The binder covers a mostly helical surface of a DMP19 family protein from Niabella, where nonpolar side chains lie among charged and polar ones. It is a 92-residue minibinder that meets this surface with its third and fourth helices.

Target sequence: MDLTIPRNEYNLLTYAAYTRLRKKGNDAWSLLSKEDQELAALWILERDMHNGGFLRFIGNAGDQCITYAMRALRKIEAKECLKALIQLSGFIESLKSFFYHVRASDIASYLTDEERASIDSQNLNYRIHSNRLNEKIFREYSPQKNKNSCM

Starting binder: MEKEEIEKLAKTMLEILRKGRETGDYDKAKEEFKELLKKKKKNANPSIVLILAALMVIFNVGLTFLSGKDDKEEDDEELEDMVEYFLYLLFD

A model of the two together, with the target as the first chain:
């Protein structure tokens, strides 16, 4: 379904974790290991930030997914991506503070042209700095488990 | 908003988060931090409101981190490091 992610840069660890999340059905996040929470959230984040941008991500993602994505980005030291995500999330949080209950999926209709431009700029900044995420993910999440599994 | 004031809010954020874990009452911790930020928003300009909103985001991440945990002291260090890291990224 989500075949818009470049295949040469596709991260097998994040996709596998996403598949495990989907198999568990609704409210599945708490059933995943910490590592799988992080990896699945990275897969969703990368899918959405490259295919619709932050407004798609926030419209689809719950608080758990956002949290696990930020945790993962810190863990792999993806500073610029993490900064962009925090700033974008803070912007949305400020709208909740000023407006009656605005659903994340409806926020686009309330944005001024300047606000949309700011979101688009931070989205582009995220995407530019996401080039090396696959390498960082493998470095952090690809331990030498095969060497230890025979015990 | 001055960096010193942000640092004080971060300290208070960590105290509220740790208290929530100690009592197991994360809803009360969330309301306590919201109330603190509401007081700070009272006369705040838009740029300060955005800073406070980012602090609320960081608090929610910390809350989710603690509410899913079974360990104690190691998690406290990791929480503090994470919050400080996020603040550095935003306000360097």
């Amino acid at each position: 379904m989500d075949l818009t992610i470049p295949r040469n840069e596709y991260n097998l660890l994040t996709y596998a974790a996403y598949t495990r999340l989907r198999k568990k059905g609704n409210d599945a996040w708490s059933l995943l290991s910490k590592e799988d929470q992080e990896l699945a959230a990275l897969w969703i984040l990368e899918r959405d930030m490259h295919n619709g941008g932050f407004l798609r991500f926030i419209g689809n993602a719950g608080d758990q997914c956002i949290t696990y994505a930020m945790r993962a980005l810190r863990k792999i030291e993806a500073k610029e991506c993490l900064k962009a995500l925090i700033q974008l999330s803070g912007f949305i949080e400020s709208l909740k503070s000023f407006f009656y209950h605005v659903r994340a999926s409806d926020i686009a209709s309330y944005l001024t042209d300047e606000e949309r431009a700011s979101i688009d700029s931070q989205n582009l900044n995220y995407r530019i700095h996401s080039n090396r995420l696959n390498e960082k993910i493998f470095r952090e999440y690809s331990p030498q488990k095969n060497k230890n599994s025979c015990m | 908003m001055e960096k010193e004031e942000i640092e004080k809010l971060a300290k208070t954020m960590l105290e509220i988060l740790r208290k929530g874990r100690e009592t197991g009452d994360y809803d009360k911790a969330k309301e306590e931090f919201k109330e603190l930020l509401k007081k700070k928003k009272k006369n705040a300009n838009p740029s300060i409101v955005l800073i406070l909103a980012a602090l609320m985001v960081i608090f929610n991440v910390g809350l989710t981190f603690l509410s899913g945990k079974d360990d104690k002291e190691e998690d406290d260090e990791e929480l503090e490091d994470m919050v400080e890291y996020f603040l550095y990224l935003l306000f360097d």

All structures and binding outcomes here are computational estimates, and none has been measured. Each step changes the incumbent, the best design so far, and is compared with it. Swapped residues always belong to the binder, and the residues they touch belong to the target.

What happens with V57->M + E78->Y? V57 in helix 3 rests against the target's S89 and E93, while E78 in helix 4 grazes R74. The pair brings a large predicted loss. The complex can no longer be modelled with confidence, so the new contacts are unknown and neither swap can be singled out.

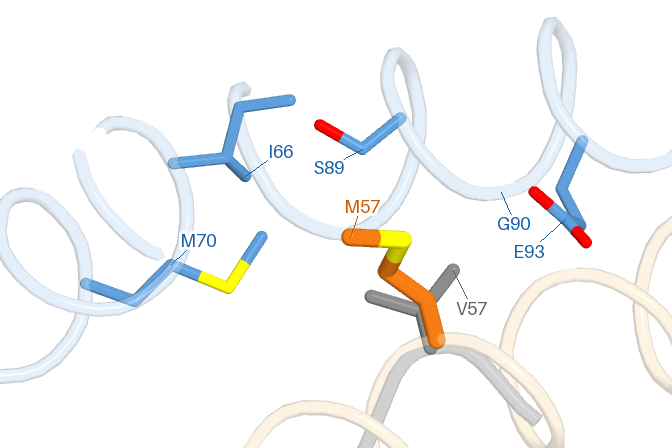
V57->M near the target's M70, S89 and E93, with the old side chain gray, the new one orange and target residues blue. Dashes in these pictures mark polar contacts in a single prediction; the text follows the consensus of the predictions, so the two can differ.

How does Y85->W fare, where the helix 4 tyrosine lies against the target's R74, K79 and L82? It ranks far worse. Tryptophan keeps those partners, but the binder's V57 loses E93. The larger ring may shift how the binder sits.

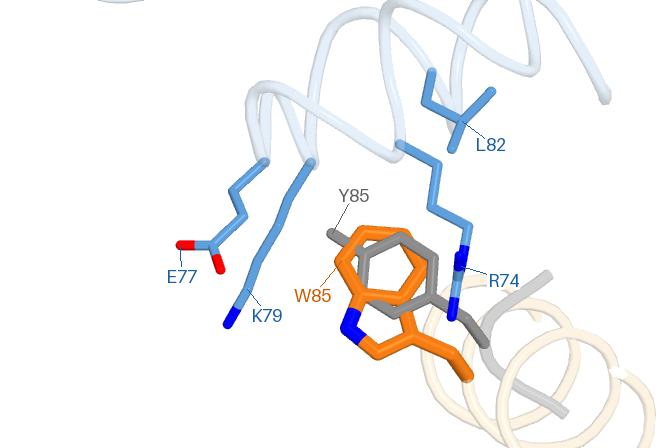
Y85->W with the target's R74, E77, K79 and L82.

What about V61->A, at a helix 3 valine touching the target's T67? This is a predicted gain and becomes the incumbent. Alanine touches M70 as well as T67. The binder's T64 reaches Y68 and its D92 forms a backbone hydrogen bond with K83, although V57 loses E93 and L90 loses its packing against I86. A smaller side chain probably lets the helix settle closer.

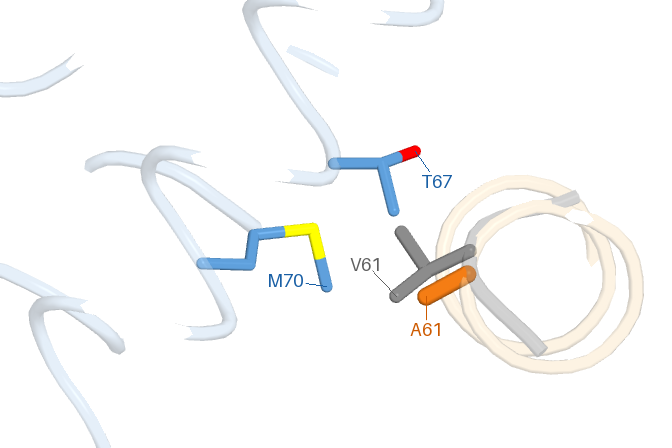
V61->A with the target's T67 and M70.

What follows from A61->I + D71->N? A61 sits against the target's T67 and M70, and D71, in a loop, has no lasting contact. The pair is expected to hurt badly. Isoleucine keeps both partners, but the binder's V57 loses M70, T64 loses Y68, and the D92 hydrogen bond goes. Crowding at 61 would fit the previous step, though the loop swap may contribute.

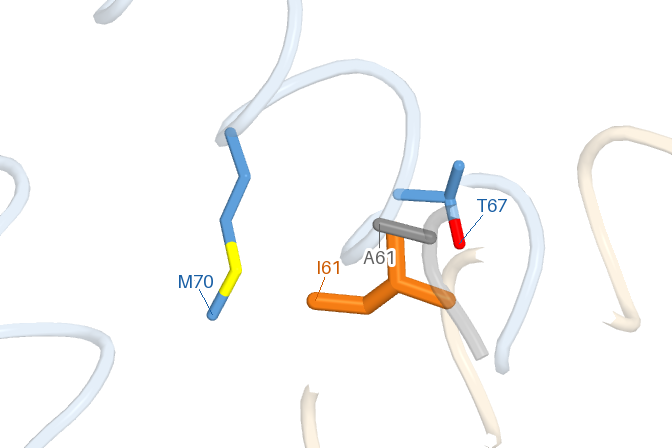
A61->I with the target's T67 and M70.

How does E78->D + L89->M compare? E78 has no stable partner in the incumbent, and L89 in helix 4 touches the target's K79, L82 and K83. The result ranks worse. Aspartate finds no partner, and methionine keeps K79 and L82 without K83. These small differences leave the cause unclear.

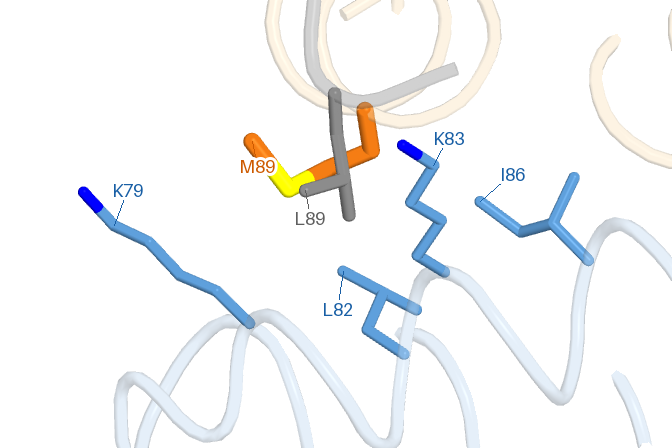
L89->M with the target's K79, L82, K83 and I86.

What does D70->E + L90->G do? Loop residue D70 brushes the target's K34, and L90 in helix 4 brushes K83 and I86. The outcome is a predicted loss. Glutamate holds no contact, glycine only skims I86 and Q87, and the binder's D92 loses its hydrogen bond. Glycine may loosen the end of the helix, but it is not tested alone.

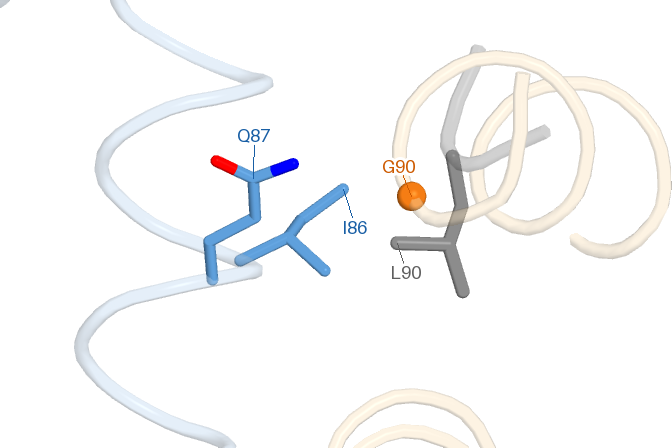
L90->G with the target's I86 and Q87.

What comes of M56->P, where the helix 3 methionine leans on the target's E93? It is predicted to be harmless, and the incumbent stays. Proline has no regular partner, and the binder's A53 loses G90, E93 and S94 while A54 gains I86. Proline usually disturbs helices, so the contacts do not readily explain this tolerance.

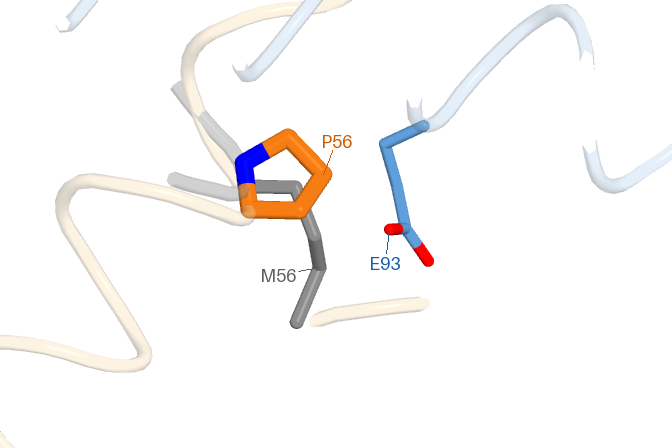
M56->P with the target's E93.

How about K34->R, at a helix 2 lysine with no persistent target contact? It ranks about level and is not kept. Arginine just reaches the target's E93, apparently too lightly to matter.

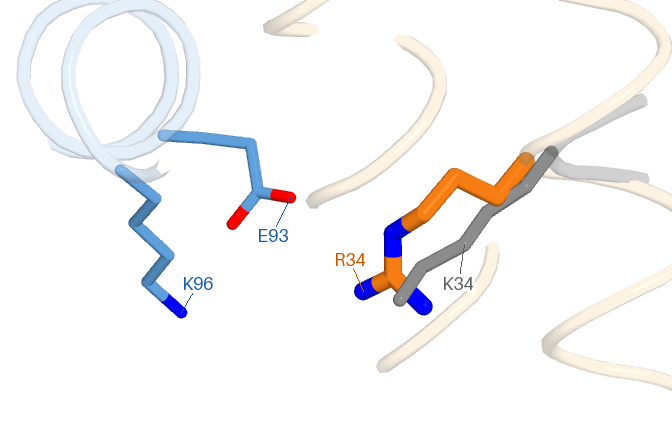
K34->R with the target's E93 and K96.

And K34->E, which reverses the charge of that same unengaged lysine? No real change is predicted, so lysine stays. Glutamate has no partner, while the binder's L90 gains packing against I86 and D92 loses its hydrogen bond. Charge at 34 seems unimportant.

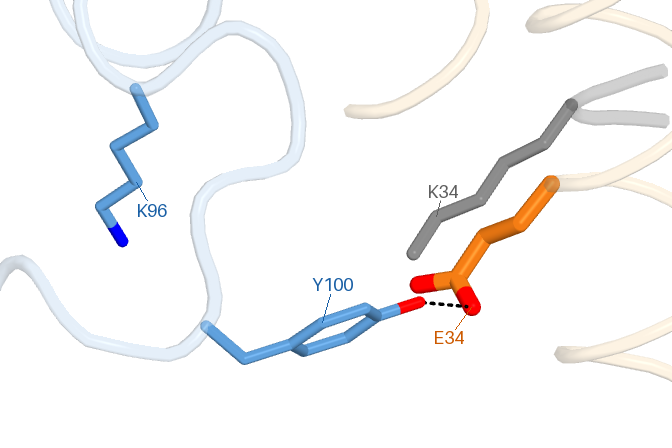
K34->E with the target's K96 and Y100.

Where does A53->M + Y85->F land? A53 in helix 3 faces the target's G90, E93 and S94, and Y85 meets R74, K79 and L82. It ranks alongside the incumbent, which remains. Both new residues keep their partners, and the binder's I58 gains I86. The tyrosine hydroxyl appears dispensable, at least in this pairing.

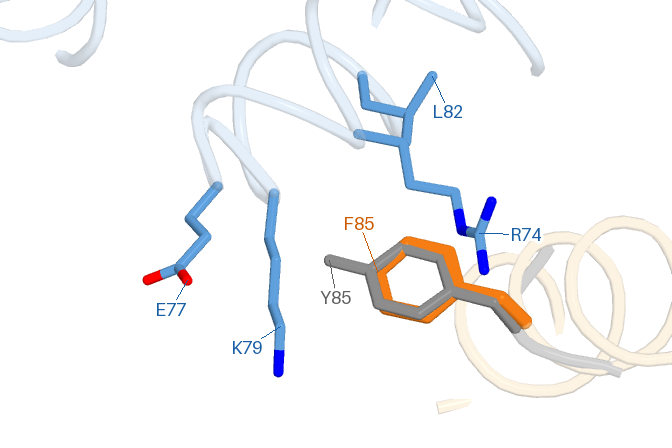
Y85->F with the target's R74, E77, K79 and L82.

What is the effect of Y85->W + F86->T? Y85 covers the target's R74, K79 and L82, and its neighbour F86 spans M70, R74, L82 and I86. A large loss is predicted. Tryptophan keeps its partners, but threonine retains only I86. The binder's A61 loses M70, M82 loses R74, and the D92 hydrogen bond disappears.

New salt bridges, from the binder's E74 and D81 to the target's K34 and R74 respectively, do not rescue it, nor does I58 reaching M70. Removing the phenyl ring plausibly leaves a gap, but Y85->W is already very costly alone.

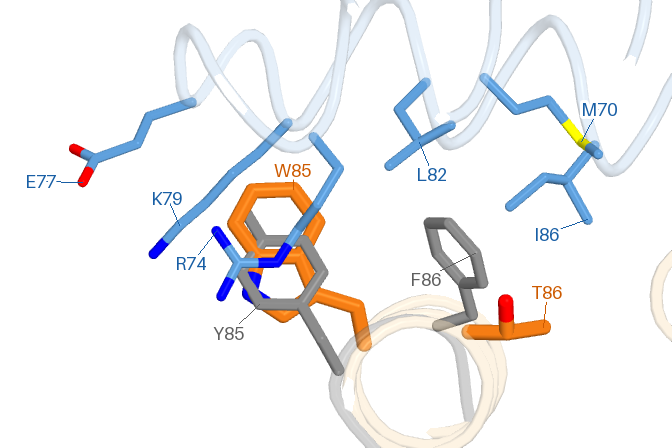
Y85->W + F86->T with the target's M70, R74, L82 and I86.

How does M82->W + Y85->D turn out? Both helix 4 residues touch the target's R74, and Y85 also reaches K79 and L82. The pair is predicted to be harmful. Both stay against R74, and aspartate forms a salt bridge with it but gives up K79 and L82. The charge pair may be a poor substitute for a ring's broad packing, though the bulk at 82 could also matter.

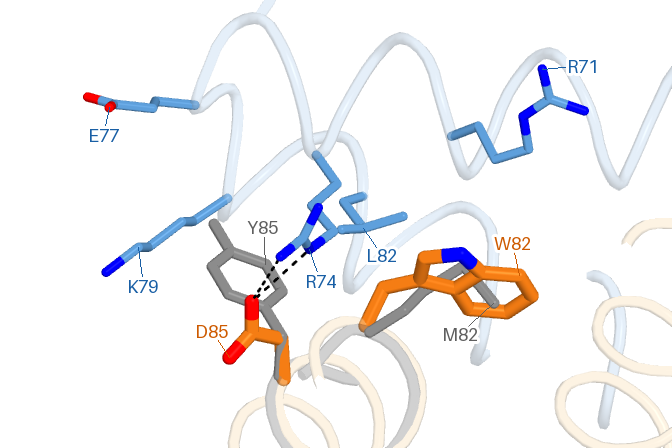
M82->W + Y85->D with the target's R71, R74, K79 and L82.

What of I58->V, at a helix 3 residue with no consistent target contact? It ranks worse. Valine grazes the target's I86, and the binder's L90 now packs there too. These contacts do not explain the loss; isoleucine may support the binder's own core better.

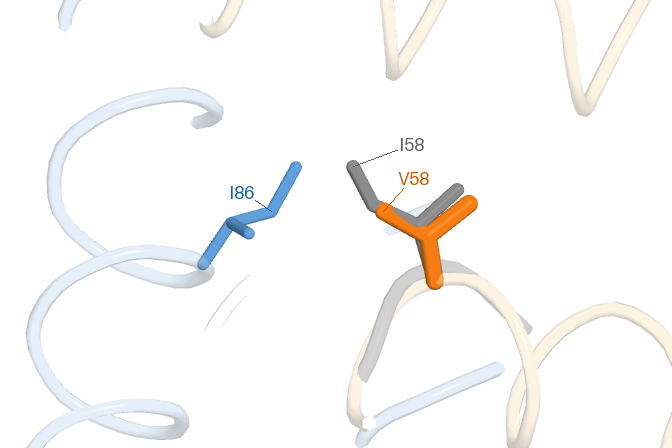
I58->V with the target's I86.

What happens with N60->K + T64->I? In helix 3, N60 skims the target's T67, and T64 rests on T67 and Y68. The pair is expected to help and becomes the incumbent. Lysine lies against D63 and forms salt bridges with D63 and E93, despite the like charge of the target's nearby K96. Isoleucine keeps T67 and Y68 and adds D63 and Q64, while the binder's I58 gains I86. Charge pairing and wider packing are both plausible causes, and this step cannot separate them.

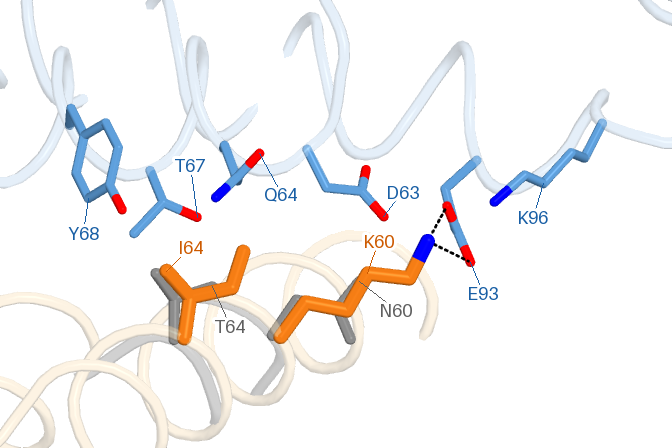
N60->K + T64->I with the target's D63, Q64, T67, Y68, E93 and K96.

How does A54->N do, where the helix 3 alanine lightly touches the target's I86 and G90? The predicted effect is neutral, and alanine stays. Asparagine also brushes Q87 and F91. The binder's L90 replaces I58 against I86, and D92 loses its hydrogen bond, so small gains and losses may cancel.

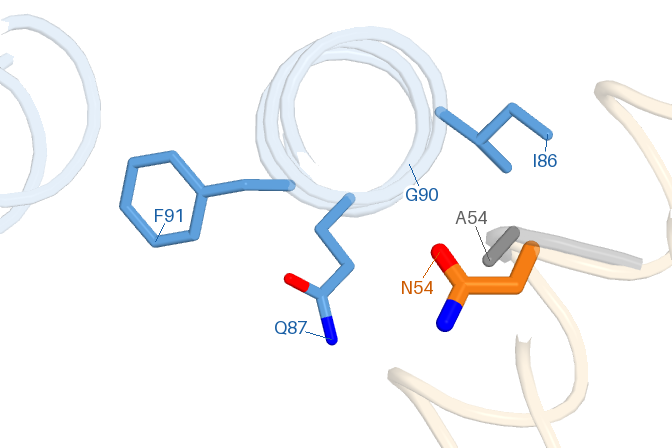
A54->N with the target's I86, Q87, G90 and F91.

What about T23->E, at a helix 1 threonine with no target partner? The ranking hardly moves, and the swap is dropped. Glutamate also makes no contact, as expected this far from the interface.

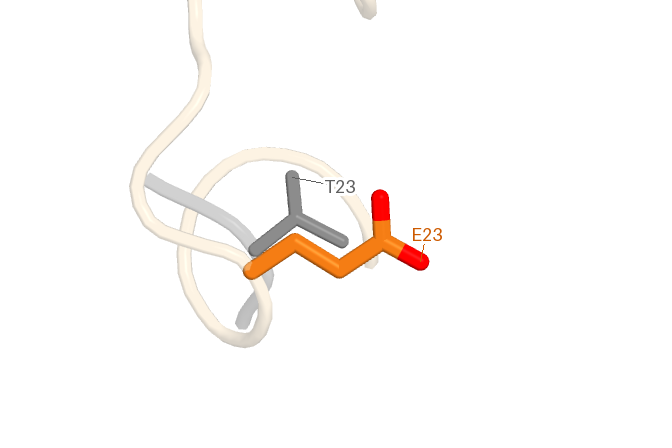
T23->E, with no target residue close enough to draw.

What does Y88->D + L89->A bring? In helix 4, Y88 has no lasting contact, while L89 touches the target's K79, L82 and K83. The pair ranks better and is kept. Aspartate just reaches K79, and alanine holds K79 and L82. Methionine at 89 also lost K83, so that loss cannot explain the differing outcomes. Less bulk or an acid near the target's lysine may help, but neither is isolated.

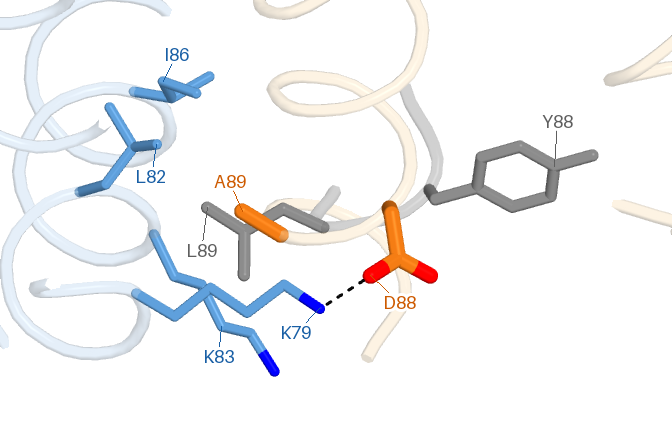
Y88->D + L89->A with the target's K79, L82, K83 and I86.

That design is the overall best. It carries N60->K + V61->A + T64->I + Y88->D + L89->A, ranks far better than the start, and has a confidently predicted interface.

Final binder: MEKEEIEKLAKTMLEILRKGRETGDYDKAKEEFKELLKKKKKNANPSIVLILAALMVIFKAGLIFLSGKDDKEEDDEELEDMVEYFLDALFD

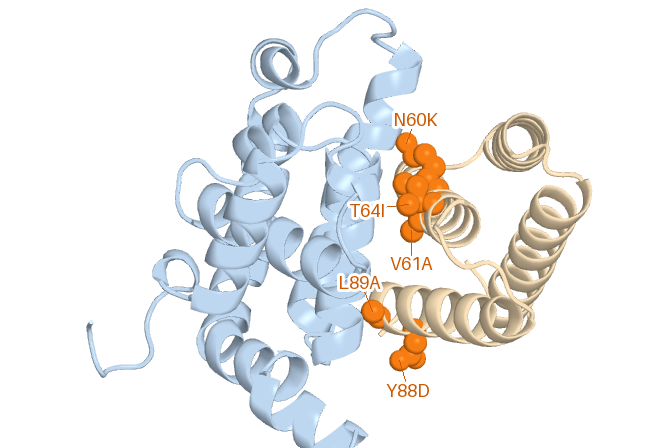
The final complex, with the target pale blue, the binder pale orange and side chains that differ from the start as orange spheres.

For this target, the predictions favor close nonpolar packing with charge partners at the edges. On binder helix 3, they favor a small residue at 61 against the target's T67 and M70, the clearest single-swap gain. Lysine at 60, between D63 and E93, and isoleucine at 64, over T67 and Y68, are favored together. The binder's V57 and I58 cover M70, S89 and I86, while L50, A53 and M56 extend the interface across the target's G90 to S94, with some tolerance at 53 and 56.

On helix 4, the predictions favor a six-membered aromatic ring at 85 against the target's R74, K79 and L82, flanked by the binder's M82 and F86. They also favor aspartate at 88 together with alanine at 89, near the target's K79. They argue against tryptophan at 85 and valine at 58. Less certainly, because the swaps came in pairs, they discourage more bulk at 57 or 61, glycine at 90, and trading the rings at 85 or 86 for small polar side chains, even when new salt bridges appear.